# Nanobody variants against an SCP domain-containing protein from Bacillota

Target, an SCP domain-containing protein from Bacillota: MTMLISLSSISAFAAAGTAPTVNSSYEERVVQLVNIERQKNGLPSLHLDRAISDVAGTKSRDMAVNNYFAHYSPTYGMASDMLLKFGITWSTWGENIASGQDTPEIVVSEWMHSPTHKANILSPNFTFIGVGYYVDSSGTPYWTQMFTSDEK

Starting nanobody, numbered sequentially along the chain: QVQLQESGGGLVQAGGSLRLSCTTSGFTFSFYAMSWFRQAPGEEREFVGAISASGGYTDYADSVKGRFTISRDNAKNTFYLQMNSLKTEDTAVYYCAKPEHAVDGIDYDQKFYWGQGTQVTVSS

A model of the two together, with the target as the first chain:
Amino acid sequence: MTMLISLSSISAFAAAGTAPTVNSSYEERVVQLVNIERQKNGLPSLHLDRAISDVAGTKSRDMAVNNYFAHYSPTYGMASDMLLKFGITWSTWGENIASGQDTPEIVVSEWMHSPTHKANILSPNFTFIGVGYYVDSSGTPYWTQMFTSDEK
Amino acid sequence: QVQLQESGGGLVQAGGSLRLSCTTSGFTFSFYAMSWFRQAPGEEREFVGAISASGGYTDYADSVKGRFTISRDNAKNTFYLQMNSLKTEDTAVYYCAKPEHAVDGIDYDQKFYWGQGTQVTVSS
Repeated sequence: MTMLISLSSISAFAAAGTAPTVNSSYEERVVQLVNIERQKNGLPSLHLDRAISDVAGTKSRDMAVNNYFAHYSPTYGMASDMLLKFGITWSTWGENIASGQDTPEIVVSEWMHSPTHKANILSPNFTFIGVGYYVDSSGTPYWTQMFTSDEK
Repeated sequence: QVQLQESGGGLVQAGGSLRLSCTTSGFTFSFYAMSWFRQAPGEEREFVGAISASGGYTDYADSVKGRFTISRDNAKNTFYLQMNSLKTEDTAVYYCAKPEHAVDGIDYDQKFYWGQGTQVTVSS
């Protein structure tokens, strides 16, 4: 058993607040790392779209608050439904989600080692990306990236 | 405290069938893809197959495709390996595995938590 965060490790516990509930720097870093992977594969960079990031952030919060982990939201439907509800148009869209990863480097690496998520990150059909990061009350992070085609 | 417990192993004749179960606790099972691995004596642990968190996507090693089927019951925190048309080469200890983090698909290069293993022995 590696239950090493004993009470004597309270200093690690007392470092609460190292994972803020929302973190736009982490969201931007995910986009940077995605674009590094795309460049390695000869693809154009995706453009960070703040409206799409707001939708992705809403998704991450929705999963955290309502304790589910799936593309389908009981409240909002699929990512395509959420994007349209928030006034974002597209001809194609994609979504990757993750939970538990503490840093942008970890989450992008793990998405890149998952074939279906890698396919979204490296799709030539997308032009825009948004990213949402949210930490639940237990300290568990949730990550959403949403992709769309075409300029708006 | 991630806990994984395999069951259902045993001795079976070649051509027979066996169903393994992995019962889990200590984490939100429905968030995670889950995997089966096996290890024959003197060999490295090898991938057998995996199932996504929703159960909508499965993947299998070439050596077991068409003979083995993975399924899950998220209400019971349990997933299964149905093994049909067993061969002597399938003799191994079978392990269930949980990745450290959740993604909404299968991640092949993550750290895993492992069960204790269950022995499957296929006699000729």

The structures and every effect on binding described here came from computer predictions, and none was measured.

## Step 1: phenylalanine 31 to tyrosine, aspartate 107 to leucine

Mutating the binder's phenylalanine 31 to tyrosine in CDR1 and aspartate 107 to leucine in CDR3 was predicted to be helpful. Tyr31 kept the old ring's packing against target Tyr68, Phe69 and Tyr142, and added a hydrogen bond to Tyr142. Asp107 had rested against target Glu110 and His113, bringing two negative charges close together. Neutral Leu107 packed against Glu110 alone, while binder Gln110 loosened its contact with that glutamate.

The new bond, relief of repulsion or both may have contributed. The double mutant became the incumbent, the design on which further mutations were made.

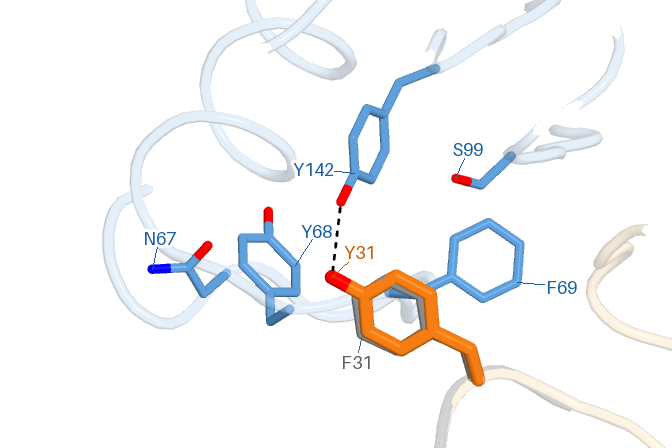
Phenylalanine 31 (gray) to tyrosine (orange), with target residues including Tyr68, Phe69 and Tyr142 in blue. Each close-up shows one of several predicted models, with close polar atoms joined by dashes; the text follows the consensus of the predictions, so the two can differ.

## Step 2: glycine 105 to histidine, glutamine 110 to asparagine

In CDR3, glycine 105 to histidine with glutamine 110 to asparagine was predicted to be harmful. Gly105 had only brushed target Ser114, Thr116 and His117, whereas His105 lay against the latter two and hydrogen-bonded to Thr116. Asn110, like the glutamine, hardly reached target Glu110. Binder Asp104 gained packing with target Phe69 but lost its backbone hydrogen bond to His117, so the loop may have shifted at a cost. Neither mutation was kept.

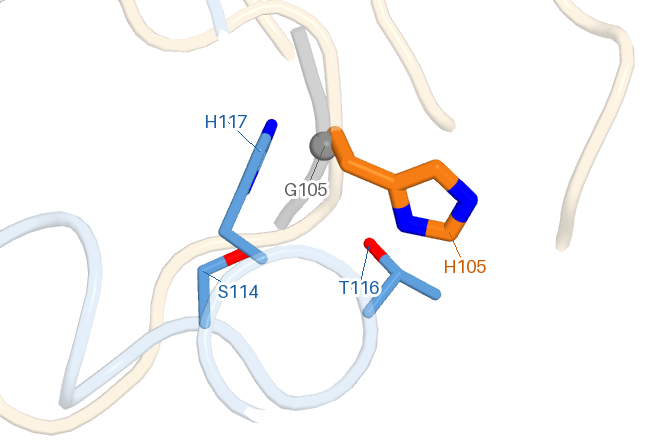
Glycine 105 to histidine, beside target Ser114, Thr116 and His117.

## Step 3: isoleucine 106 to phenylalanine, tyrosine 108 to phenylalanine

Combining isoleucine 106 to phenylalanine with tyrosine 108 to phenylalanine, both in CDR3, was predicted to be very harmful. In the incumbent, Ile106 made a backbone hydrogen bond to target Ser114, while Tyr108 paired backbones with target His113 and leaned on Pro115. The variant could not be placed reliably on the target, so its contacts were unknown and neither mutation could be singled out.

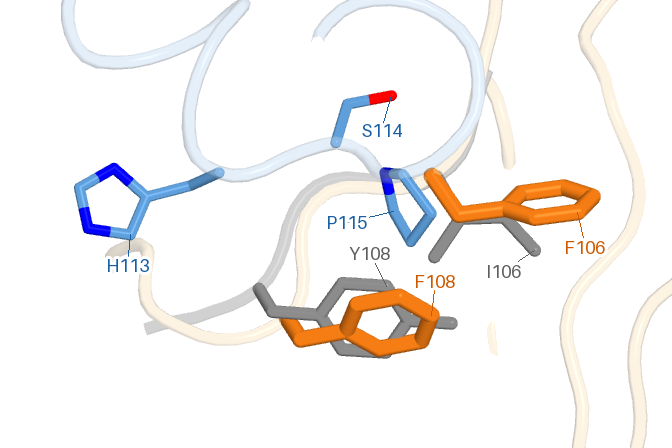
Isoleucine 106 and tyrosine 108 each to phenylalanine, with target His113, Ser114 and Pro115.

## Step 4: isoleucine 106 to threonine

On its own, isoleucine 106 to threonine was predicted to be strongly harmful, and it gave no dependable model of the complex. Threonine could in principle make the same backbone bond to target Ser114, so that contact did not explain the result. The larger hydrophobic side chain may have helped to hold CDR3 in shape. Ile106 stayed.

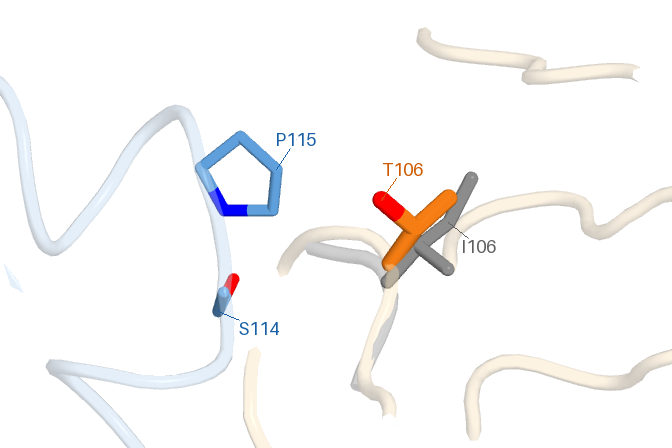
Isoleucine 106 to threonine, near target Ser114 and Pro115.

## Step 5: alanine 102 to glutamine

The CDR3 mutation alanine 102 to glutamine was predicted to be very harmful. Ala102 had sat against target Phe69, paired backbones with Ser99 and made a backbone hydrogen bond to Gln101. With glutamine, the binder's placement became uncertain. Such a close approach of the two chains probably left little room for a long side chain, and the incumbent stood.

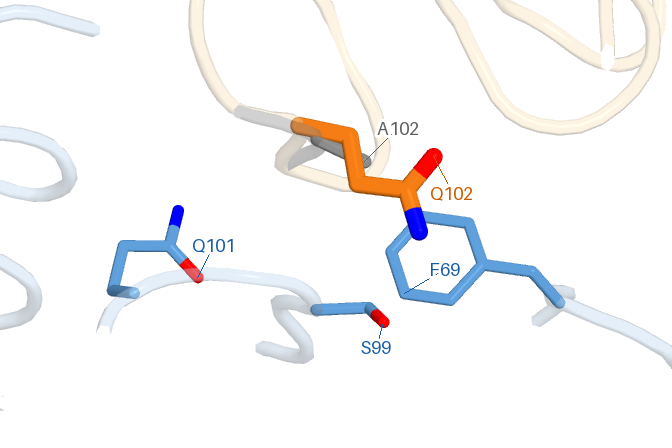
Alanine 102 to glutamine, among target Phe69, Ser99 and Gln101.

## Step 6: glutamine 110 to threonine

Changing binder glutamine 110 to threonine was predicted to be very helpful. The glutamine had only grazed Glu110 on a target helix, but threonine formed a hydrogen bond with it. Binder Asp104 also gained packing against target Phe69. A hydroxyl on a short side chain can donate to a carboxylate while giving up little flexibility, which may explain the gain. Thr110 joined Tyr31 and Leu107 in the incumbent.

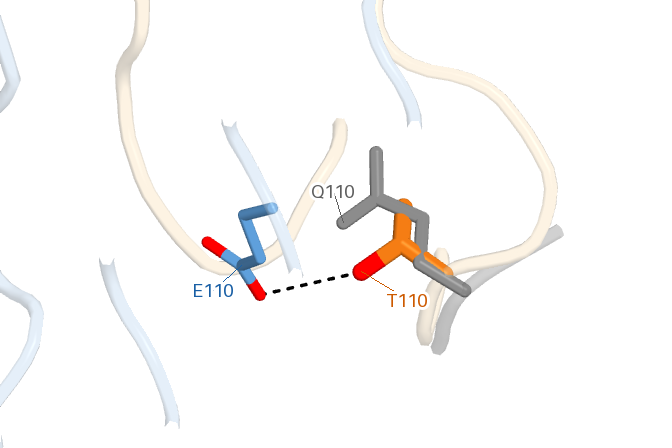
Binder glutamine 110 to threonine, with target Glu110.

## Step 7: tyrosine 108 to arginine

Tyrosine 108 to arginine was predicted to be severely harmful and was dropped. The backbone pairing with target His113 and the packing against Pro115 both disappeared, leaving only a faint contact with His113. Aromatic rings stack well on proline, so the tyrosine may have held its own backbone in position in a way that flexible arginine could not.

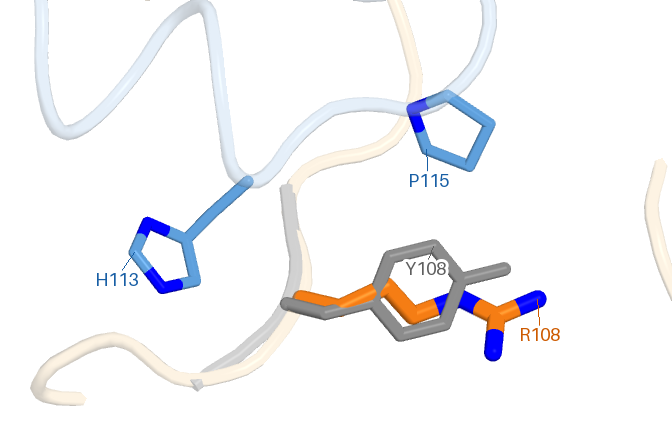
Tyrosine 108 to arginine, beside target His113 and Pro115.

## Step 8: tyrosine 31 to leucine, tyrosine 108 to phenylalanine

Together, tyrosine 31 to leucine and tyrosine 108 to phenylalanine were predicted to be very harmful, and no trustworthy complex emerged. Leucine lacked both the ring that had met target Tyr68, Phe69 and Tyr142 and a hydroxyl to bond with Tyr142. Phenylalanine still offered a ring for target Pro115, but this milder change was never tried alone and could not be assumed harmless. Both tyrosines were retained.

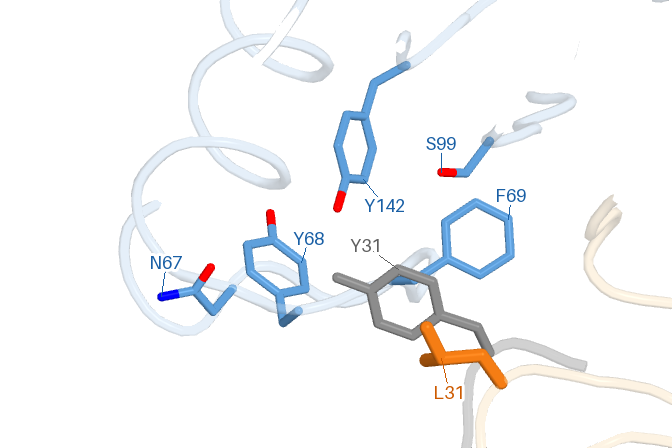
Tyrosine 31 to leucine, with target Tyr68, Phe69 and Tyr142.

## Step 9: tyrosine 31 to leucine, alanine 102 to phenylalanine

When tyrosine 31 to leucine was paired with alanine 102 to phenylalanine, the combination was predicted to be strongly harmful. Both original residues had packed against target Phe69, and the variant found no convincing position. Losing a ring at 31, crowding at 102 or both could have disrupted this shared patch. The incumbent was unchanged.

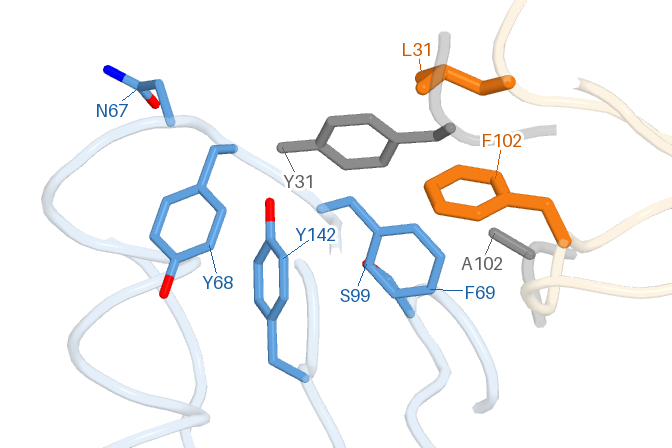
Alanine 102 to phenylalanine and tyrosine 31 to leucine, near target Tyr68, Phe69, Ser99 and Tyr142.

## Step 10: tyrosine 108 to proline

Mutating tyrosine 108 to proline was predicted to be very harmful, with the binding geometry left unresolved. Proline has no backbone amide hydrogen and restricts the chain, so it plausibly prevented the pairing with target His113. It also removed the aromatic ring next to target Pro115. The mutation was discarded.

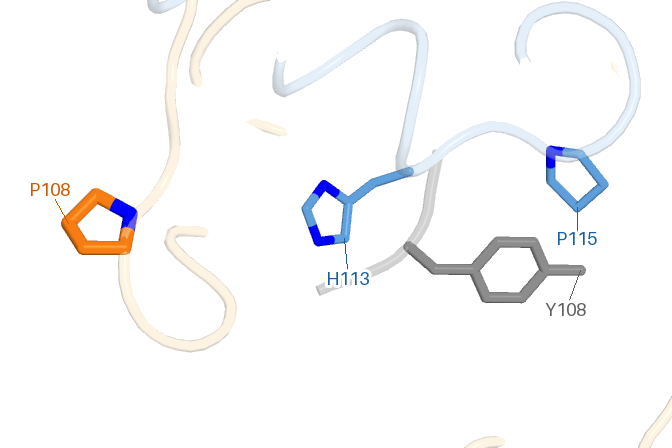
Tyrosine 108 to proline, laid onto the incumbent's pose, with target His113 and Pro115.

## Step 11: leucine 107 to asparagine

Leucine 107 to asparagine was predicted to be severely harmful. In this incumbent the leucine packed against both target Glu110 and His113, which asparagine only skimmed. Binder Asp104 gained a hydrogen bond and packing with target His117 but left Phe69, and binder Tyr57 lost its packing with target Thr116. Because asparagine is also uncharged, the result suggested that leucine's nonpolar bulk mattered, beyond avoiding repulsion. Leu107 remained.

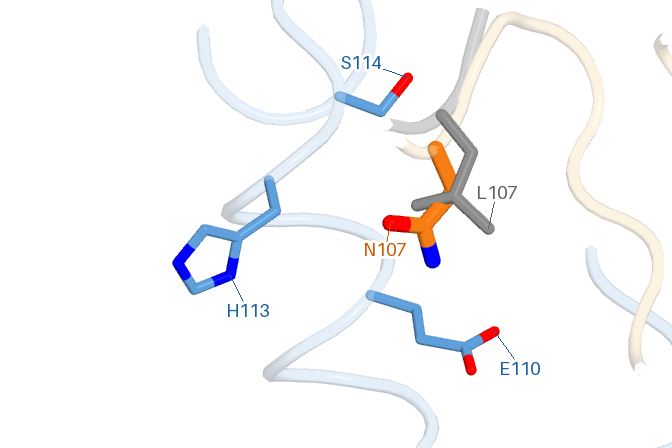
Leucine 107 to asparagine, beside target Glu110, His113 and Ser114.

## Step 12: alanine 53 to glycine, tyrosine 57 to leucine

In CDR2, alanine 53 to glycine with tyrosine 57 to leucine was predicted to be helpful. Position 53 had no consistent contact with the target before or after. Tyr57 had rested on target Thr116, which Leu57 scarcely reached. The contacts therefore did not explain the gain, and neither mutation could be credited separately. Both entered the incumbent.

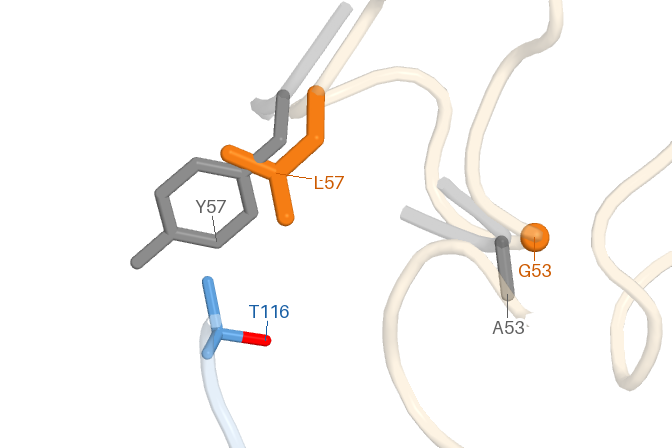
Tyrosine 57 to leucine and alanine 53 to glycine, with target Thr116.

## Step 13: alanine 102 to histidine

Changing alanine 102 to histidine was predicted to be very harmful. His102 kept alanine's packing against target Phe69 and its backbone bonds to Ser99 and Gln101, and added packing against Ser99. However, binder Tyr31 lost both its packing and its hydrogen bond with target Tyr142. The extra bulk seemed to be accommodated at the expense of CDR1, and Ala102 was kept.

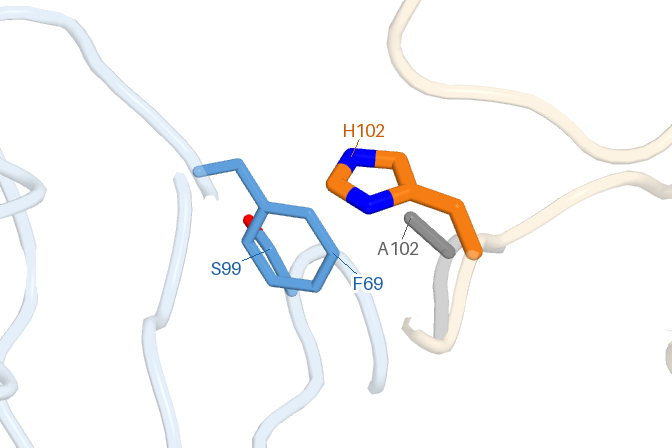
Alanine 102 to histidine, next to target Phe69 and Ser99.

## Step 14: aspartate 104 to leucine, tyrosine 108 to threonine

Aspartate 104 to leucine plus tyrosine 108 to threonine, both in CDR3, was predicted to be strongly harmful and was set aside. Asp104 had lain against target Phe69 and Ile97, with a backbone hydrogen bond to His117. The variant had no reliable placement. Since other replacements of Tyr108 had been very harmful alone, this step said little about position 104.

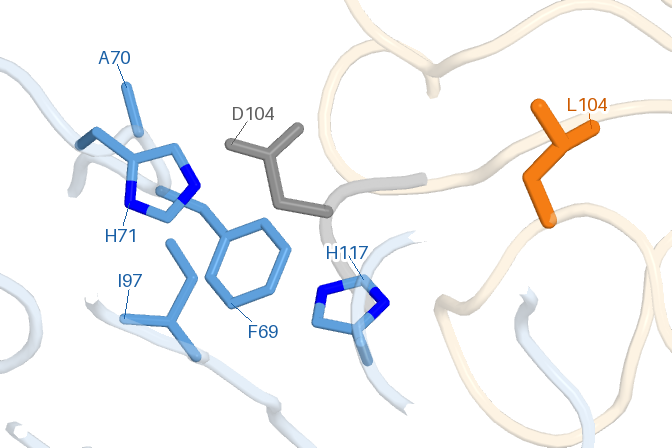
Aspartate 104 to leucine, laid onto the incumbent's pose, with target Phe69, His71, Ile97 and His117.

## Step 15: aspartate 104 to glutamate, glycine 105 to threonine

The adjacent mutations aspartate 104 to glutamate and glycine 105 to threonine were together predicted to be very harmful, and the modelled complex was too uncertain to interpret. Glutamate lengthened the side chain that had met target Phe69 and Ile97, while threonine added bulk and stiffness where glycine had passed Ser114, Thr116 and His117. Either could have spoiled the loop's fit. The incumbent stood.

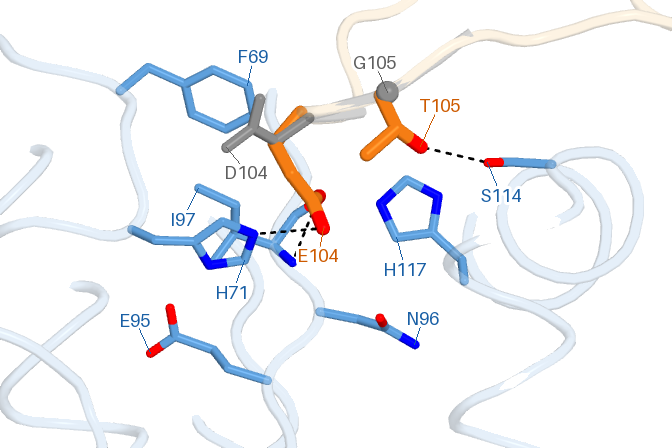
Aspartate 104 to glutamate and glycine 105 to threonine, among target Phe69, His71, Ile97, Ser114 and His117.

## The best variant and what the target favored

The step 12 design ranked highest, far above the start, and had a confidently predicted interface. It carried Tyr31, Gly53, Leu57, Leu107 and Thr110.

Final sequence: QVQLQESGGGLVQAGGSLRLSCTTSGFTFSYYAMSWFRQAPGEEREFVGAISGSGGLTDYADSVKGRFTISRDNAKNTFYLQMNSLKTEDTAVYYCAKPEHAVDGILYDTKFYWGQGTQVTVSS

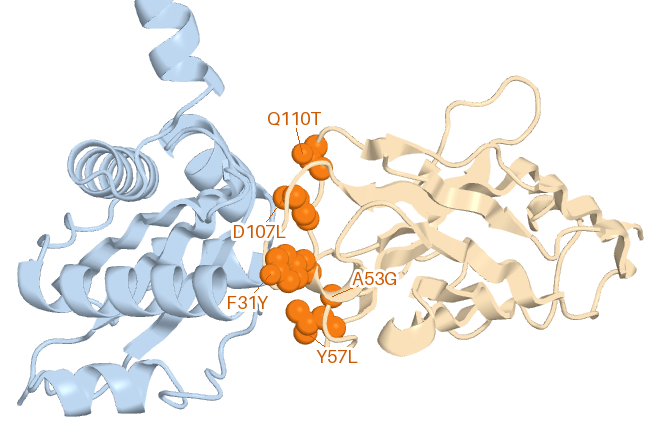
The final complex, with the target in pale blue, the binder in pale orange and side chains that differ from the start as orange spheres.

The predictions favored an interface carried by CDR3 and supported by binder Tyr31, whose ring met target Tyr68, Phe69 and Tyr142. Binder His101 hydrogen-bonded to target Glu110, binder Val103 packed against target Trp111 and His117, and binder Asp109 lay against target His113, though none of these three was varied.

Single mutations gave the clearest preferences: a small alanine at binder position 102, hydrophobic isoleucine at 106, nonpolar leucine at 107, tyrosine at 108 against target Pro115, and threonine at 110 to bond with target Glu110. Support for Tyr31, Gly53, Leu57, Asp104 and Gly105 came only from paired mutations and was less certain.

The predictions argued against bulk at 102, small polar residues at 106 or 107, and removing the ring at 108. They also disfavored variants that gained local contacts while losing established hydrogen bonds elsewhere.